The target was a cupin 2 conserved barrel domain protein from the Terrabacteria group, possibly a single domain of a longer chain. The binding site combined a patch of strands with the neighboring loops, and the binder was a helical miniprotein of 68 residues. All structures were computed, and each change in binding reported here is a model's assessment of the variant's interface rather than a measurement.

Target sequence: MQVIRKGSAPVERGTTFTGETTLERYLAGGAEGISLSVVHFKDGSRTHWHEHPGEQILFILEGRGRVGTEDEEIEVGPGDVIYTGPGERHWHGAAPGASMTHISITRGGPPVWGEPPE

Starting binder sequence: QSDAEEMLELFEESARKKGKDKAVQILVEEFARRFGADGFQAAFDAVLRLAKEKGRDDVVDALNSWFV

In silico complex, binder last:
Amino acid sequence: MQVIRKGSAPVERGTTFTGETTLERYLAGGAEGISLSVVHFKDGSRTHWHEHPGEQILFILEGRGRVGTEDEEIEVGPGDVIYTGPGERHWHGAAPGASMTHISITRGGPPVWGEPPE
Amino acid sequence: QSDAEEMLELFEESARKKGKDKAVQILVEEFARRFGADGFQAAFDAVLRLAKEKGRDDVVDALNSWFV
Repeated sequence: MQVIRKGSAPVERGTTFTGETTLERYLAGGAEGISLSVVHFKDGSRTHWHEHPGEQILFILEGRGRVGTEDEEIEVGPGDVIYTGPGERHWHGAAPGASMTHISITRGGPPVWGEPPE
Repeated sequence: QSDAEEMLELFEESARKKGKDKAVQILVEEFARRFGADGFQAAFDAVLRLAKEKGRDDVVDALNSWFV
């Protein structure tokens, strides 16, 4: 059993985002492990399009978010859960002009990154 | 030379030759080969710290692209 304290993870800058985004990595699993990060989106920042080899779960902690697939865009807020299956191409981030913080839980290794969303 | 230094060199060479996205994939494969699930986080953290120490923002950014 491990207890990882709030604030003990280094704060890293995000790289595949349209704007200012930082991450706190609490768990880093390889292709066979579980990763958990807290991600902070500022001023409407969003991920690029991406997919994971495994599952991704997002839990919204604060602010106003948006999530999108090729077929839909949905506004999300605190307490909402987003699930994406293996190979589901999507993006997520803060709503226009907003900030958002979510937990991200992933399995199966790194995402495959695409272009910025429109 | 530590394991972290070897992994940083592997990433740098792979990114230069094949691009950042392929370099991340190669690094994952090498982590899995050397460390298994139990060792991955410690190795990842060590490589990330070394990249920061050397001022390699490109490597730091690529490693952090694992997390969204």

In the starting model, helix 3 of the binder lay against target R25 and the A28 to G30 loop and formed a salt bridge with target E12. Helix 4 reached target E12, R13, T15, P110 and W113, while helix 2 touched P110. The binder's terminal residues, F67 and V68, rested on a surface that included target F17, R25 and S35. Each trial introduced mutations into the best design so far and was compared with it.

In trial 1, W66T was predicted to be neutral and was not carried forward. The tryptophan, in binder helix 4, had packed against target G30, G109 and P110, whereas the much smaller threonine touched only P110. The large ring's contacts with the glycines therefore appeared dispensable.

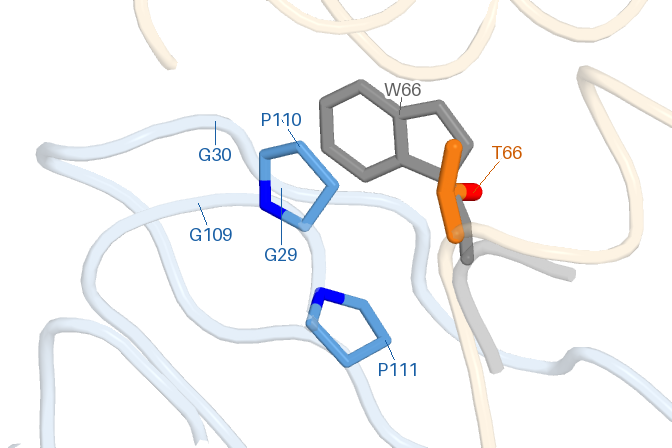
Binder mutation W66T near target G30, G109 and P110, with the old side chain in gray, the new one in orange and target residues in blue. The close-ups each come from a single predicted structure, whose polar contacts are dashed; the text goes by what most predictions agree on, which may be fewer bonds.

Trial 2 introduced D57Q, which was neither favored nor disfavored by the calculation. Neither the aspartate nor the uncharged glutamine made a persistent contact with the target from this helix 4 position. The hydrogen bond between binder N64 and target E12 was lost at no apparent cost, and D57 was retained.

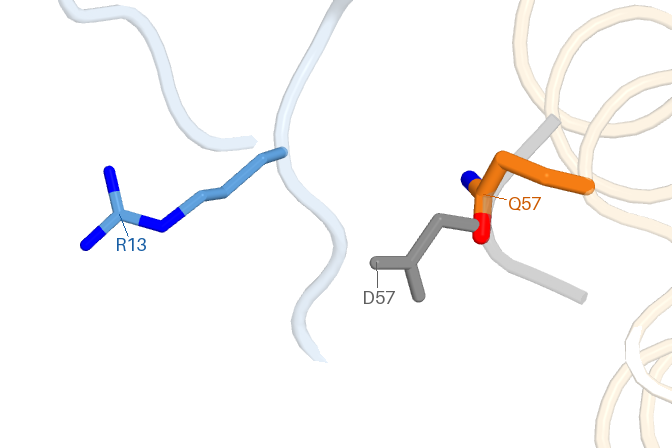
Binder mutation D57Q, shown with target R13.

F44L, in trial 3, was predicted to be tolerated, without gain. Like the phenylalanine, the leucine packed from helix 3 against target R25, although binder V28 lost contact with target P110. A nonpolar side chain seemed sufficient beside the arginine, whether aromatic or not. The design kept F44.

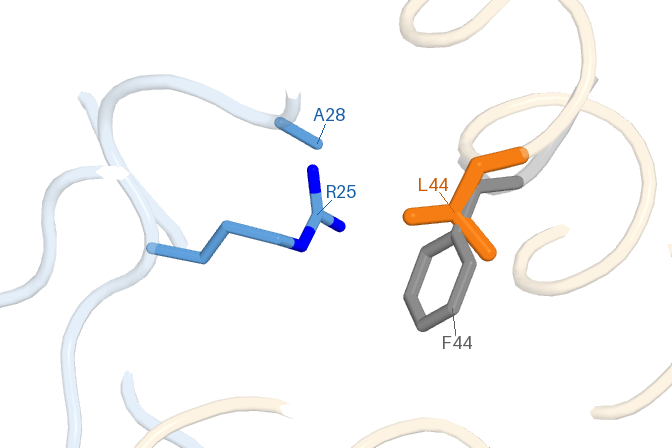
Binder mutation F44L beside target R25 and A28.

With D57E in trial 4, the modelled interaction stayed about as strong, and the mutation was set aside. Glutamate preserved the negative charge and added reach, yet it too formed no lasting contact with the target.

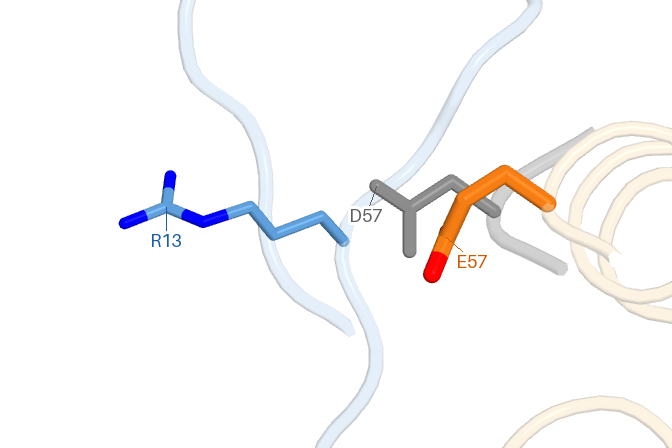
Binder mutation D57E, shown with target R13.

Trial 5 combined D57T+F67G and was predicted to be neutral, so neither mutation was kept. Binder position 57 again stayed clear of the target. F67, in the binder's tail, had packed on target R25, A28 and S35, whereas the glycine hydrogen-bonded through its backbone to target S37 and S104. Binder W66 gained a hydrogen bond to target S35, while losses included the salt bridge between binder D45 and target R25. The more flexible tail may have exchanged side-chain packing for backbone hydrogen bonds of similar value.

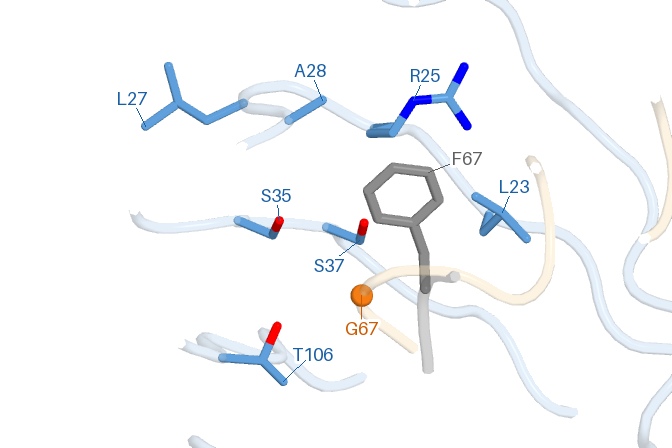
Binder mutation F67G among target R25, A28, S35 and S37.

In trial 6, V28A was favored by the calculation and became the best design so far. The alanine, in helix 2, preserved the valine's packing against target P110, and binder A37 gained a contact with target E32. Removing the branched side chain may have let this part of the binder settle more comfortably against the target loops.

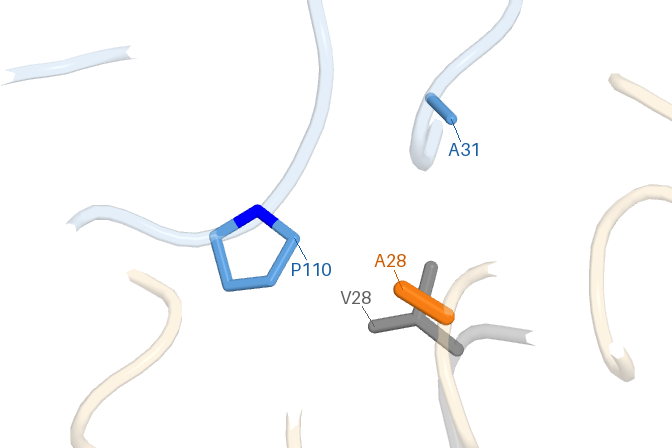
Binder mutation V28A near target A31 and P110.

The modelled interaction grew stronger with V24R+A32D in trial 7, and both helix 2 mutations were carried forward. Binder V24 had packed on target P110, but the arginine had no consistent partner in this model. Binder A32 had only grazed target A31 and E32, whereas the aspartate packed against G30 and A31 and hydrogen-bonded to the A31 backbone. Elsewhere, binder F44 gained packing on target A28, and binder V68 lost backbone hydrogen bonds to target Q56 and S104. A carboxylate is well suited to an exposed loop amide, making D32 a plausible source of the gain, but neither mutation was tested alone.

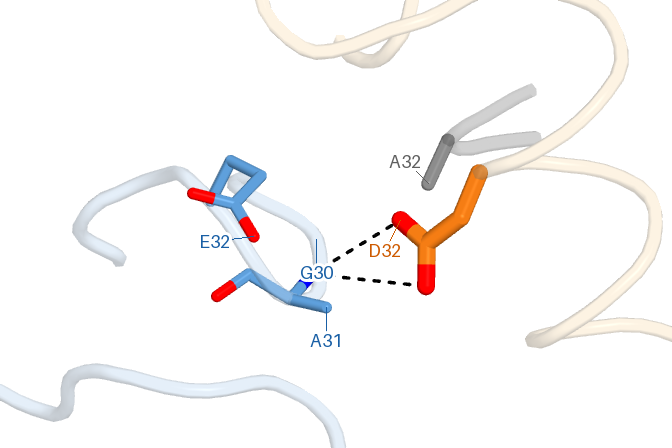
Binder mutation A32D beside target G30, A31 and E32.

Trial 8, A28V+D61E, was predicted to be strongly deleterious and was rejected. The restored valine at binder position 28 touched target G30 and A31 as well as P110, while binder D32 lost its packing on A31. In helix 4, E61 packed on target T15 as the aspartate had. Crowding of the target loop by valine would agree with trial 6, although the glutamate could also have contributed.

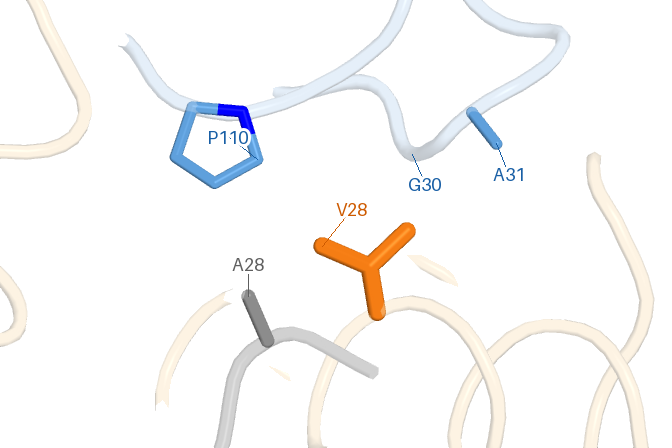
Binder mutation A28V against target G30, A31 and P110.

A28P+L48M made the binder less likely to bind, by the model, and trial 9 therefore left the best design so far unchanged. The proline touched target G30 in addition to P110, and binder D32 again lost its packing on target A31. In helix 3, L48 had lightly brushed target E12 and R25, and the methionine brushed only R25. Proline is bulkier than alanine and lacks the amide hydrogen needed within a helix, so either crowding or distortion was conceivable, but its effect could not be separated from that of L48M.

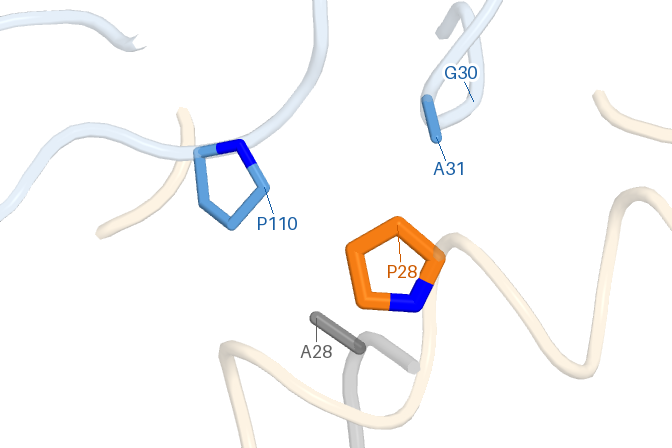
Binder mutation A28P against target G30, A31 and P110.

In trial 10, L48P was predicted to be tolerated but offered no advantage, and it was not adopted. The proline gave up the leucine's marginal contacts. Also in helix 3, binder F44 lost its packing on target R25 and A28, and binder K52 lost its salt bridge with target E12. Meanwhile, in helix 2, binder D21 reached target V112 and the W113 backbone, and binder R24 packed on target P110. The gains along one helix may have offset the losses along the other.

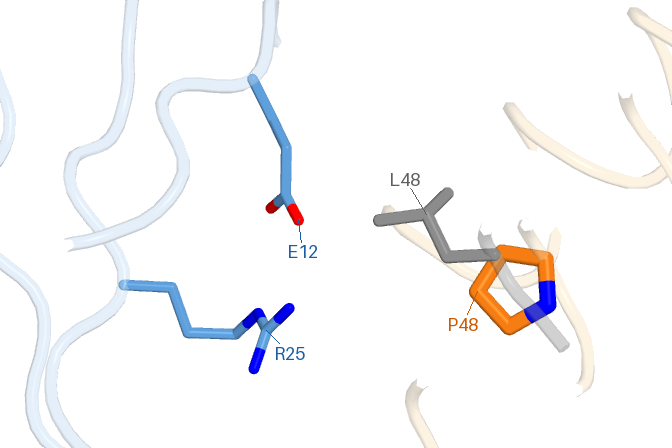
Binder mutation L48P near target E12 and R25.

W66M was predicted to be advantageous in trial 11 and gave a new best design so far. Methionine packed on target P110, as the tryptophan had. Binder D21 gained packing on target V112 and a hydrogen bond to the W113 backbone, and binder R24 met target P110, while binder D32, F44 and V68 each lost some packing. A flexible nonpolar chain may have fitted the proline better than the rigid indole did. However, the same helix 2 contacts had appeared without net benefit in trial 10, and threonine at position 66 had been neutral in the starting design, so neither those contacts nor reduced size fully explained the result.

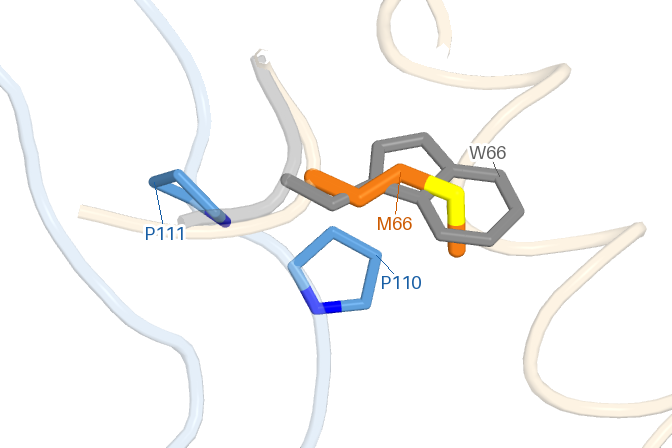
Binder mutation W66M beside target P110 and P111.

In trial 12, D21N+D61F made binding more likely, by the model, and both mutations were retained. The asparagine preserved the aspartate's packing on target V112 and its hydrogen bond to the W113 backbone, and added packing on W113. At binder position 61, a salt bridge with target R13 gave way to phenylalanine packing on R13, while contact with T15 persisted. An aromatic ring can lie favorably along an arginine side chain, which may have compensated for the lost charge pair. Binder N64 also gained a hydrogen bond to the target R13 backbone, and binder S65 packed on target W113. The benefit could be assigned only to the two mutations together.

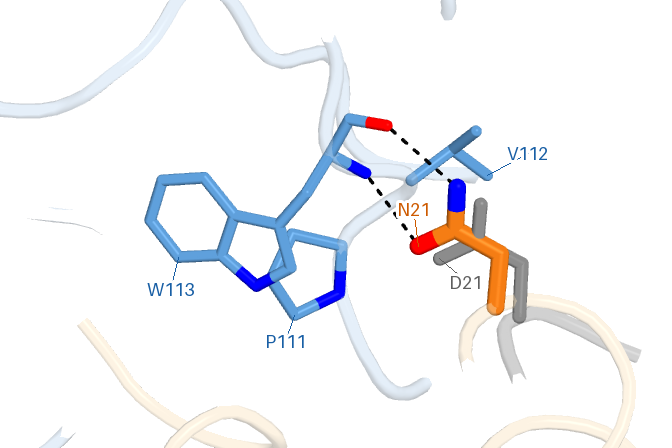
Binder mutation D21N beside target P111, V112 and W113.

Trial 13 tested Q41E, which left the modelled interaction essentially unchanged. From helix 3, the glutamine had hydrogen-bonded to the backbone of target Y26 and A28 and packed on L27 and A28. The glutamate, whose side chain cannot ordinarily donate a hydrogen bond, kept only the packing on A28. The lost bonds apparently contributed little on balance, and Q41 remained in place.

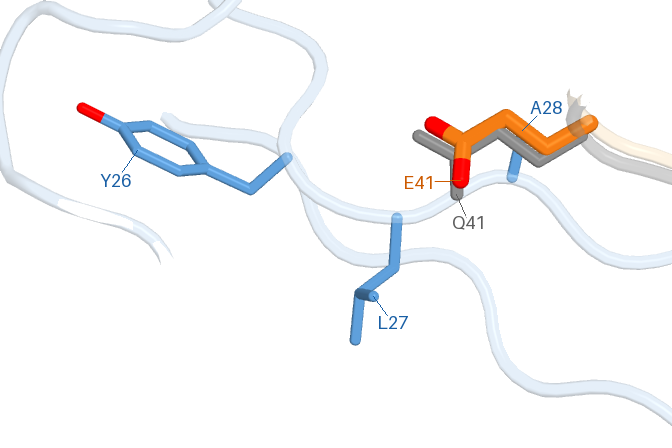
Binder mutation Q41E near target Y26, L27 and A28.

N21I+D45E, in trial 14, was heavily disfavored by the calculation and was discarded. Isoleucine has no polar side-chain group, and it lost both the hydrogen bond to the target W113 backbone and the packing on V112 and W113. Binder R24 lost contact with target P110, binder S65 its packing on W113, and binder N64 its bond to the R13 backbone. In helix 3, E45 maintained the salt bridge with target R25. The contacts thus pointed toward position 21, although a cost from the longer acid was not excluded.

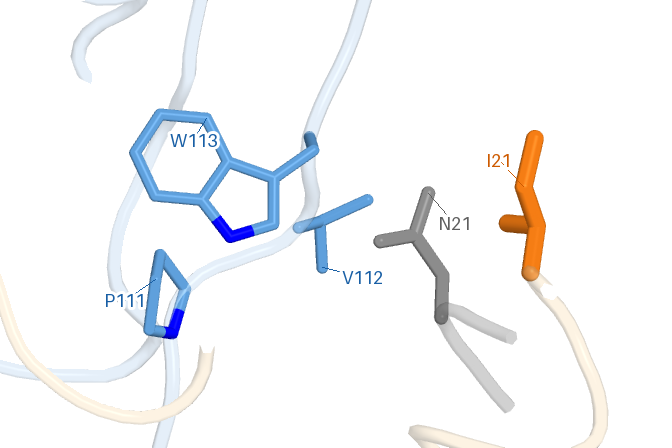
Binder mutation N21I beside target P111, V112 and W113.

In trial 15, F44Y was predicted to be damaging, so phenylalanine was kept. The tyrosine still packed on target R25 and added a hydrogen bond to it, and the contacts alone did not explain the decline. Since leucine had been tolerated earlier, one possibility was that the hydroxyl cost more to accommodate than its bond returned.

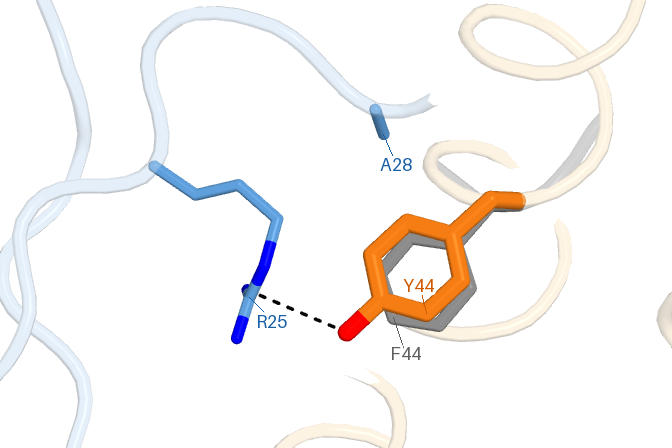
Binder mutation F44Y beside target R25 and A28.

F40A was predicted to be severely deleterious in trial 16 and was not kept. The phenylalanine, in helix 3, had packed against target A28, G29 and G30, and without it the model could not place the binder reliably. Alanine and glycine leave a loop's backbone exposed, offering a surface that a broad ring can cover but a methyl group cannot. F40 therefore appeared to anchor the complex.

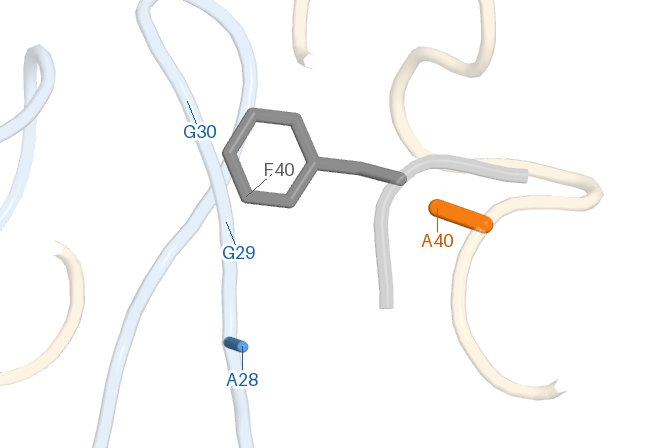
Binder mutation F40A near target A28, G29 and G30, with the variant superimposed on the earlier design's pose.

The best design overall came from trial 12 and carried D21N+V24R+V28A+A32D+D61F+W66M. It was predicted to be far more likely to bind than the starting design, and its interface was modelled with confidence.

Final binder sequence: QSDAEEMLELFEESARKKGKNKARQILAEEFDRRFGADGFQAAFDAVLRLAKEKGRDDVVFALNSMFV

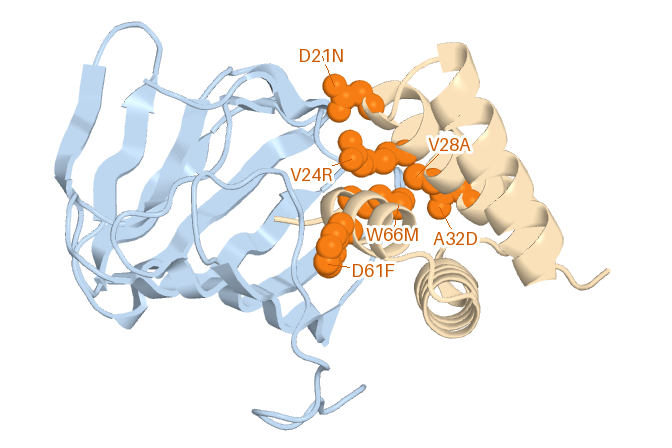
The final complex, with the target in pale blue, the binder in pale orange and side chains that differ from the start as orange spheres.

Taken together, the predictions favored a large nonpolar side chain, phenylalanine, at binder position 40 over the target's A28 to G30 loop. Around target P110 they favored alanine at position 28 and methionine at 66, and beside target R25 a nonpolar residue at 44. With less certainty, because the mutations came in pairs, they favored a small polar residue at 21 to bind the target W113 backbone, aspartate at 32 for the A31 backbone, arginine at 24 near P110, and an aromatic ring at 61 against R13 and T15. Salt bridges from binder D45 to target R25 and from binder K52 to target E12 completed the interface, along with the contacts of binder N64, S65 and the tail, while positions 41, 48 and 57 tolerated change. The calculations argued against alanine at 40, tyrosine at 44 and valine at 28, and more tentatively against proline at 28 and isoleucine at 21.